# Editing a nanobody against ClpS

The target is the ATP-dependent Clp protease adapter protein ClpS from Gammaproteobacteria.

Target sequence: MSDRKPSQDSDADLVVESARPKTKRPPQFKVVMHNDDYTPMEFVVEVLQGVFGMPRDKAVQVMLTVHTRGKAVAGTYTAQIAETKTAMANDHARAHQHPLLCTMEQA

Starting nanobody, numbered sequentially along the chain: QVQLQESGGGSVQAGGSLRLSCVASGSSSPMNLMDWYRQAPGKQRELVAGIDTDGDTDYGDFVKGRFTISRDNAKNTVYLQMDSLKPEDTAVYYCAAVDLPSPYGYAEYWGHGTQVTVSS

Modelled complex:
């Protein structure tokens, strides 16, 4: 049987960082929170604080924007982070039996 | 108790500018949100611009940089600077304010509106 043991750490000996050009910034995505008739205002504030890292005063302003205008941007992130934040908010809402919905869209 | 009073409306030629003001009286603290809406005859009322106490703004898509909202929290006043006005901007402009002074005290206030007329 042949020996398949790797003879080198090719990825490890190619750490060349000083010459790499900067490429484009990754696309940014908005996480958008949507209004509904059932999710309590205080729960929305808690999600904005806990998932999106807002100070309470800002979370109240954003909650009121959702309530009066139908939706608001909860944050802008790279695709991976936006997906994680969207999922965290939605999963937290469902765990507390609220219909609160966040979605993401390219900024 | 809380009352909103708009001012600054009027008639202007296309391409001109107007500055609207709205004062919220009857409250000792700033409103959480202060907004401008507009309604033309036969159309739905639509958001023009909104601003919170931190100065974060939101604009209707049709505004596209032509209007600027600002506020003075100490005077409980919101302003709308309208530049590059078009005949399509002809409408009644309403000031609206939203406040949550306590967990049970959600309140929404509306002004009487001020007419903006833009002639070609």

All structures and binding effects described here are computed predictions, and none is an experimental measurement.

## D54Q

With D54Q in CDR2, the nanobody is predicted to bind better than the starting design. The aspartate only grazes target K58, whereas the glutamine rests against it. Glutamine gives up a negative charge but is one carbon longer, and that reach may matter more here than attraction to the lysine. This candidate becomes the parent, the design on which further edits are made.

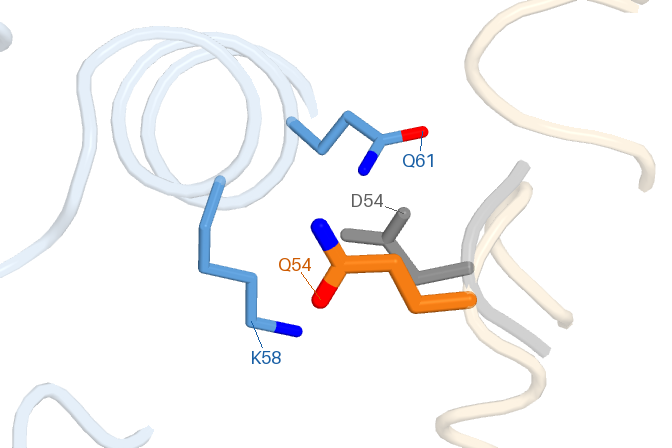
D54Q near target K58 and Q61, with the old side chain in gray, the new one in orange and target residues in blue. Dashes in these pictures mark polar contacts in a single prediction; the text follows the consensus of the predictions, so the two can differ.

## L33F

L33F is predicted to be highly damaging. The parent's CDR1 leucine lies against target L64 and T65, but with phenylalanine the nanobody has no reliable placement. A rigid ring may fit this stretch of helix less well than a branched aliphatic side chain does. The parent keeps L33.

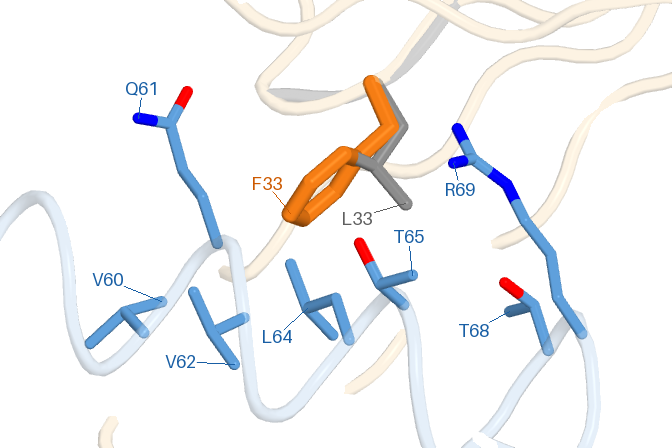
L33F laid onto the parent's pose, among target residues including Q61, L64, T65 and T68.

## L33Y+D35Y+G50L

Predicted binding is much weaker for L33Y+D35Y+G50L, and the candidate is dropped. Besides replacing the leucine beside target L64 and T65, it removes the salt bridge from binder D35 to target R69 and adds bulk where binder G50 skims that arginine. No credible pose emerges. Any of the edits could be responsible, although a ring at position 33 is already unfavorable alone.

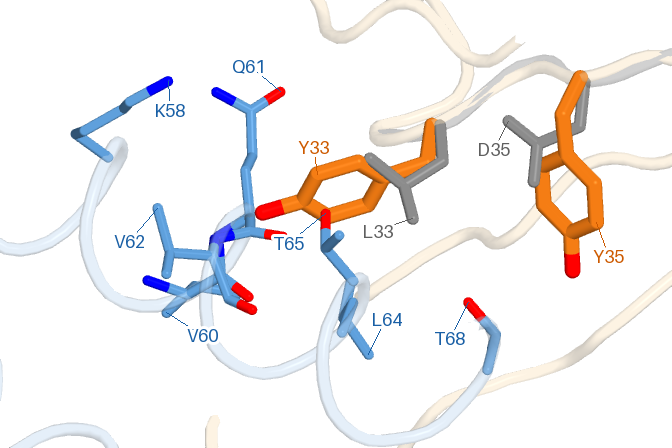
L33Y and D35Y laid onto the parent's pose, near target residues including Q61, L64, T65 and T68.

## I51Y+T53I+D58E

The CDR2 combination I51Y+T53I+D58E is predicted to bind far worse and is not kept. In the parent, I51 brushes target R69, D58 forms a salt bridge with it, and T53 hydrogen-bonds to target Q61. Isoleucine lacks the threonine hydroxyl, glutamate holds its charge farther out, and tyrosine needs more room. The resulting pose is too uncertain to separate these effects.

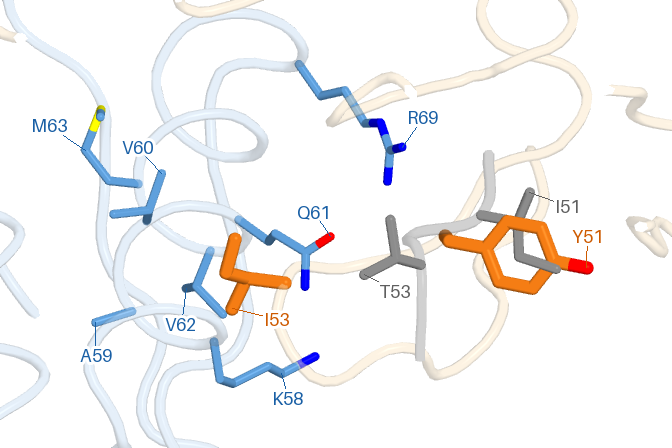
T53I and I51Y laid onto the parent's pose, with target residues including K58, Q61 and R69.

## L33H+D52G+V98M

L33H+D52G+V98M brings a large loss in predicted binding, so the parent stands. Binder L33 and V98 both contact target L64, while binder D52 pairs with target K58 and leans on Q61. The edits make position 33 polar, strip the side chain from 52 and lengthen 98. With no dependable pose, their individual costs are unknown.

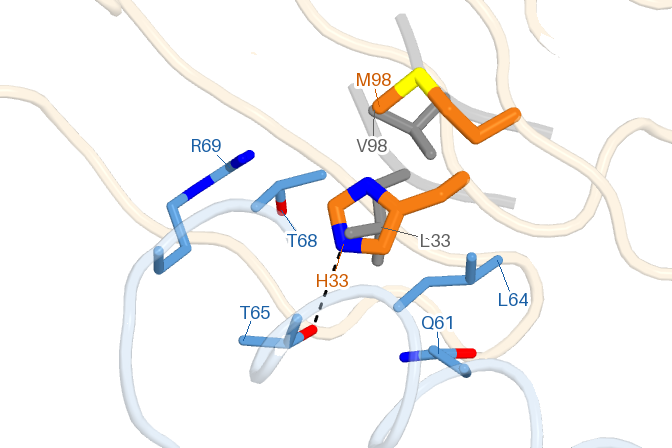
L33H and V98M with target Q61, L64, T65, T68 and R69.

## L33T

On its own, L33T makes predicted binding much weaker. The nanobody adopts a different pose, in which the threonine meets target Y77 instead of L64 and T65. Since both a smaller polar residue and a larger aromatic one fare poorly, leucine's size and nonpolar shape probably help hold the original arrangement. L33 stays.

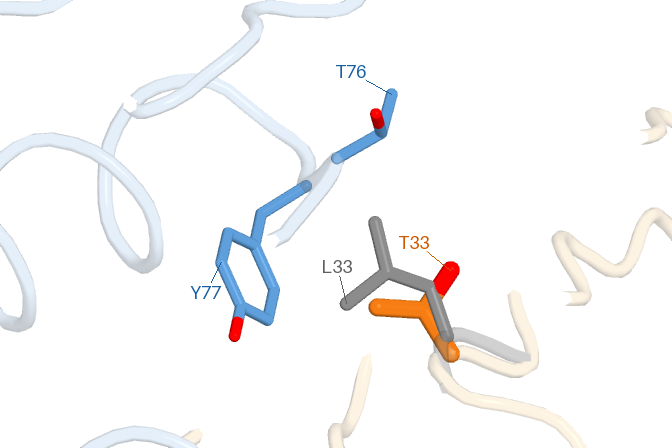
L33T with target T76 and Y77, the parent laid onto the candidate's pose.

## Q54D+V98I+E108K

Q54D+V98I+E108K is predicted to be severely damaging and is set aside. It undoes the glutamine that rests against target K58, enlarges the valine beside target L64 and T68, and reverses the charge of a CDR3 residue with no consistent target contact. The reversion probably contributes, given the D54Q result, but the complex is too poorly defined to explain the size of the loss.

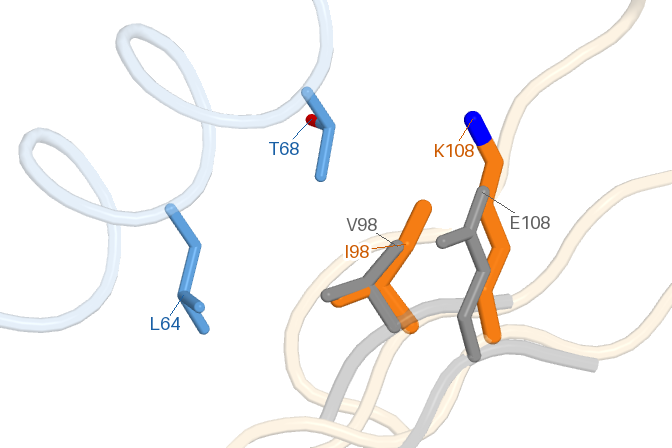
V98I and E108K, shown with target L64 and T68.

## T53Y+V98F+L100M

The candidate carrying T53Y+V98F+L100M is predicted to bind better, and it becomes the new parent. In CDR3, F98 keeps the valine's partners, target L64 and T68, while offering a broader nonpolar face. Position 100 changes partners: leucine contacts target V60 and L64, whereas methionine reaches M41, E42, V45 and M63. Its flexible, unbranched side chain plausibly suits this largely hydrophobic patch, formed by helical residues.

In CDR2, Y53 has no lasting target contact, so the threonine's hydrogen bonds to target Q61 disappear, but binder D52 now hydrogen-bonds to Q61. Binder P103 and Y104 also settle against target E42. Meanwhile, binder D52 and D56 lose their salt bridges to target K58, and binder L33 leaves target T65. The gain belongs to the three edits together, and it shows that a design can give up salt bridges and still improve.

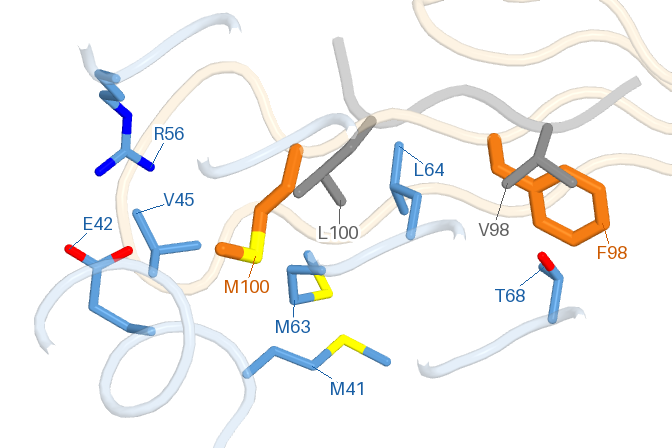
L100M and V98F with target M41, E42, V45, R56, M63, L64 and T68.

## Y106F

Predicted binding drops sharply with Y106F. Both rings lie against target M41, L64 and H67, but only tyrosine can hydrogen-bond to H67 through its side chain. Binder Y104 also loses contact with target E42. Because only a hydroxyl is removed, the result suggests that this polar anchor helps position CDR3. The parent retains Y106.

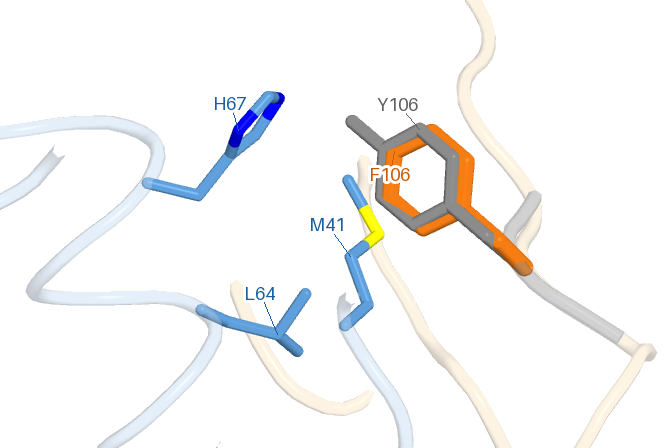
Y106F beside target M41, L64 and H67.

## N32F+D58N+M100L

N32F+D58N+M100L is predicted to bind much worse and is discarded. It puts a ring in place of the small amide beside target Q61 and L64, neutralizes an aspartate paired with target R69, and removes the methionine that reaches target M41, V45 and M63. No trustworthy pose remains to show which change matters most.

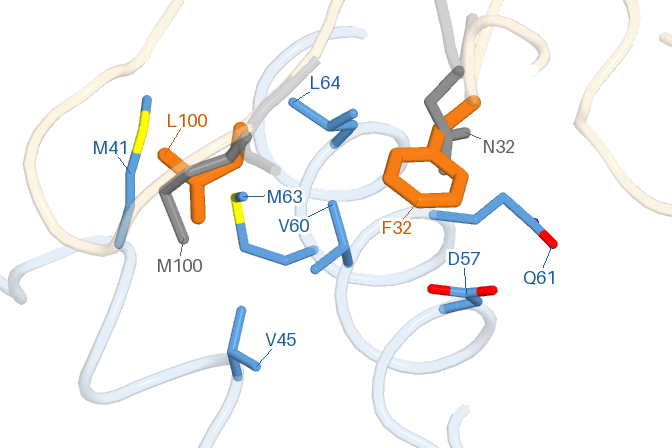
M100L and N32F with target residues including M41, V45, Q61, M63 and L64.

## Q54E+F98Y+P101I

For Q54E+F98Y+P101I, predicted binding is far weaker, and the parent is unchanged. Binder Q54 now only brushes target Q61, and binder P101 only brushes target R56, while F98 sits against target L64 and T68. A hydroxyl on that ring may be hard to accommodate, and losing proline may loosen CDR3. Both ideas remain conjecture, since the candidate finds no convincing placement.

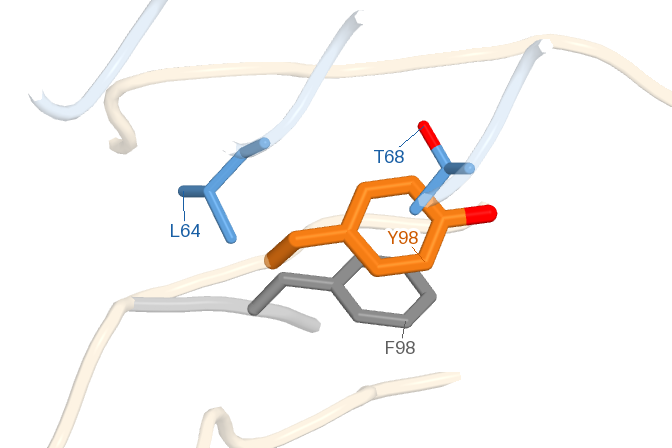
F98Y next to target L64 and T68.

## Y106L

The single edit Y106L is predicted to be very damaging and is not adopted. Leucine remains hydrophobic, but offers neither the flat ring that meets target M41, L64 and H67 nor the hydroxyl that bonds to H67. The pose becomes unreliable. Together with Y106F, this suggests that nonpolar bulk alone is insufficient here.

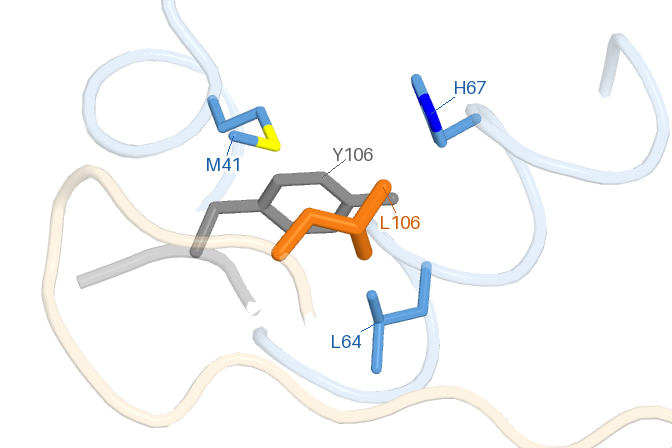
Y106L with target M41, L64 and H67.

## G50S

With G50S, the nanobody is predicted to bind much worse. Yet serine forms a hydrogen bond to target R69, which glycine merely skims. Binder N32 also gains a hydrogen bond to the backbone of target D57, and the backbone of binder M100 gains one to target R56, while binder Y104 leaves target E42. These contacts do not readily explain so large a loss, and they show that added hydrogen bonds need not improve a design. G50 is retained.

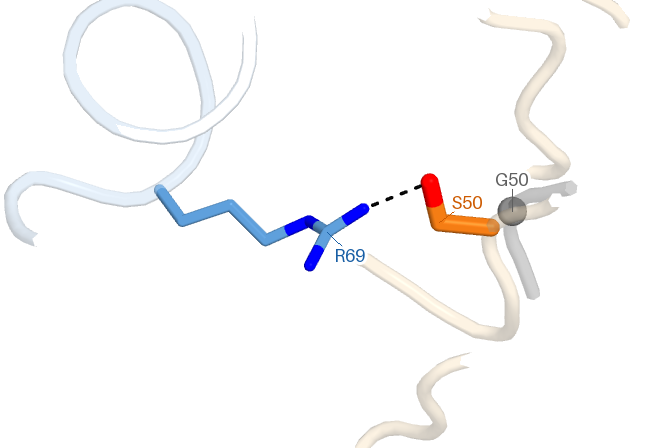
G50S beside target R69.

## N32F+M100L+Y106F

N32F+M100L+Y106F leaves predicted binding far weaker, so none of its edits carries forward. The candidate alters the residue beside target Q61 and L64, replaces the methionine in the hydrophobic patch and removes the hydrogen bond to target H67. Its placement is uncertain. Y106F is costly by itself, so this result says little about the other two edits.

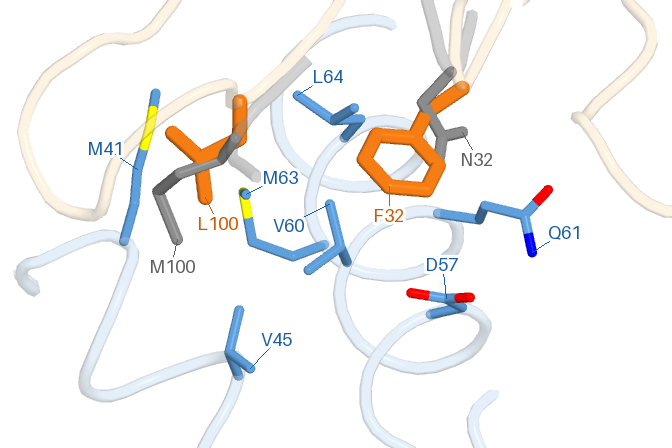
M100L and N32F near target residues including M41, V45, V60, Q61 and L64.

## S102L

S102L is predicted to be tolerated, with binding about level with the parent's. Leucine rests against target R56, which serine scarcely reaches. Binder M100 gains a backbone hydrogen bond to R56 and a contact with target V60, but binder P103 and Y104 both lose target E42. The gains and losses may simply cancel, and the parent keeps S102.

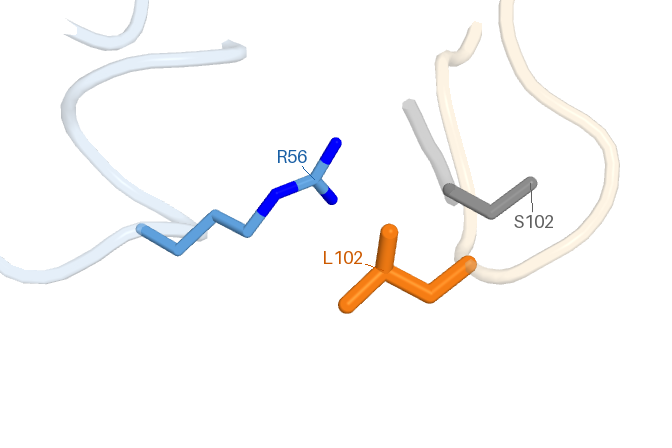
S102L next to target R56.

## Q54D+F98V+M100L

Reverting three positions with Q54D+F98V+M100L is predicted to weaken binding greatly. D54 only grazes target K58 and Q61, V98 still meets target L64 and T68, and L100 contacts L64 instead of the patch around target M41 and M63. The salt bridges from binder D52 and D56 to target K58 return, while the D52 hydrogen bond to target Q61 and the CDR3 contacts with target E42 vanish.

This candidate is the starting design plus T53Y, so that tyrosine alone cannot account for the parent's advantage. The reversions are dropped.

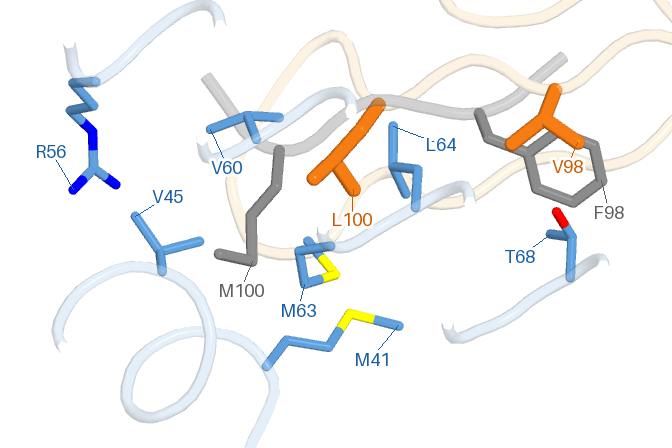
M100L and F98V with target residues including M41, V45, M63, L64 and T68.

## P101D+S102G+Y106R

P101D+S102G+Y106R is predicted to bind far worse and is not retained. Binder P101 and S102 lie at the fringe of target R56, and replacing them probably makes the loop more flexible. Arginine at 106 brings a positive charge to the spot where tyrosine meets target M41, L64 and H67. No pose is well supported, so these explanations are tentative.

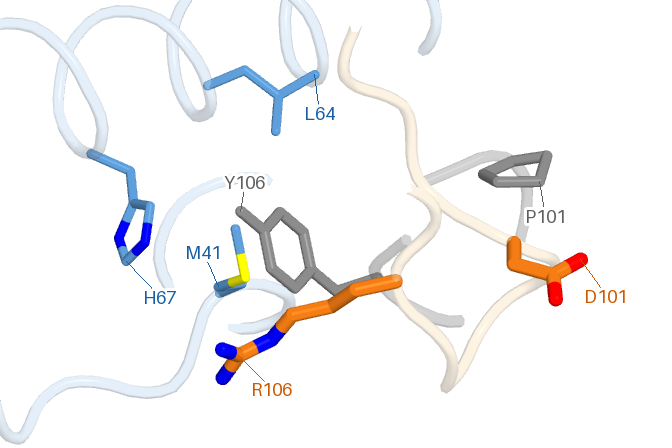
Y106R and P101D, shown with target M41, L64 and H67.

## G50D+P101D+Y106Q

G50D+P101D+Y106Q is predicted to be strongly damaging, and the parent stays. The new aspartates replace residues lying near target R69 and R56, but no clear pose emerges to support salt bridges. Glutamine at 106 can form hydrogen bonds, yet lacks the ring that covers target M41 and L64. The blame cannot be divided, although positions 50 and 106 are each sensitive to single edits.

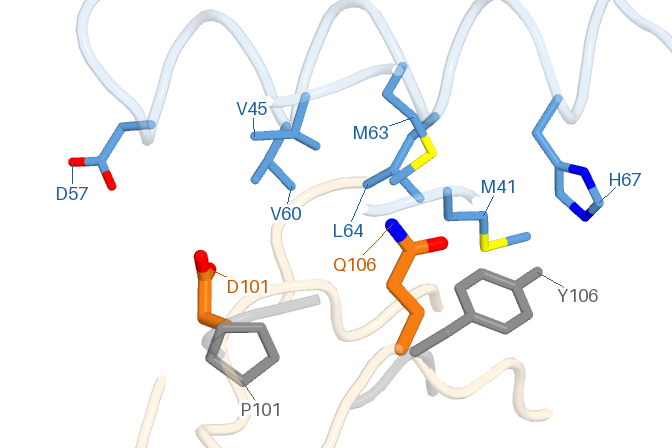
Y106Q and P101D laid onto the parent's pose, with target residues including M41, V60, L64 and H67.

## The resulting design

The best design overall carries T53Y+D54Q+V98F+L100M. It is predicted to bind far better than the starting nanobody, with moderate confidence in the modelled interface.

Final sequence: QVQLQESGGGSVQAGGSLRLSCVASGSSSPMNLMDWYRQAPGKQRELVAGIDYQGDTDYGDFVKGRFTISRDNAKNTVYLQMDSLKPEDTAVYYCAAFDMPSPYGYAEYWGHGTQVTVSS

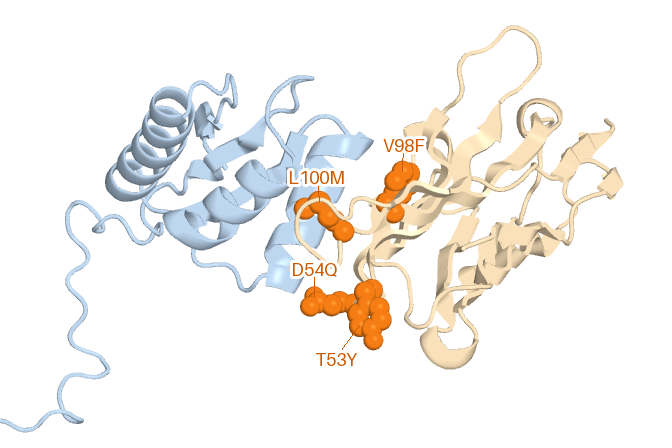
The whole final complex, with the target in pale blue, the binder in pale orange and side chains that differ from the start as orange spheres.

## What ClpS wants from a binder

The predictions favor nonpolar coverage of the helical surface around target L64. Binder L33 and F98 cover L64 and T68, with binder N32 alongside, while flexible M100 reaches target M41, E42, V45 and M63. F98 and M100 are supported as part of a combination, not individually. The clearest individual preferences are leucine at 33, glycine at 50 and tyrosine at 106, where the ring and the hydrogen bond to target H67 both appear useful.

Around this core, binder D35 and D58 form salt bridges with target R69, and framework L47 rests against it. Binder D52 hydrogen-bonds to target Q61, and binder P103 and Y104 meet target E42. None of these is tested by a single edit. Glutamine is favored over aspartate at binder position 54, and position 102 accepts serine or leucine.

The predictions argue against aromatic or small polar replacements for binder L33, adding even a serine side chain at 50, and removing the hydroxyl at 106. They also discourage restoring salt bridges to target K58 at the expense of the CDR3 fit.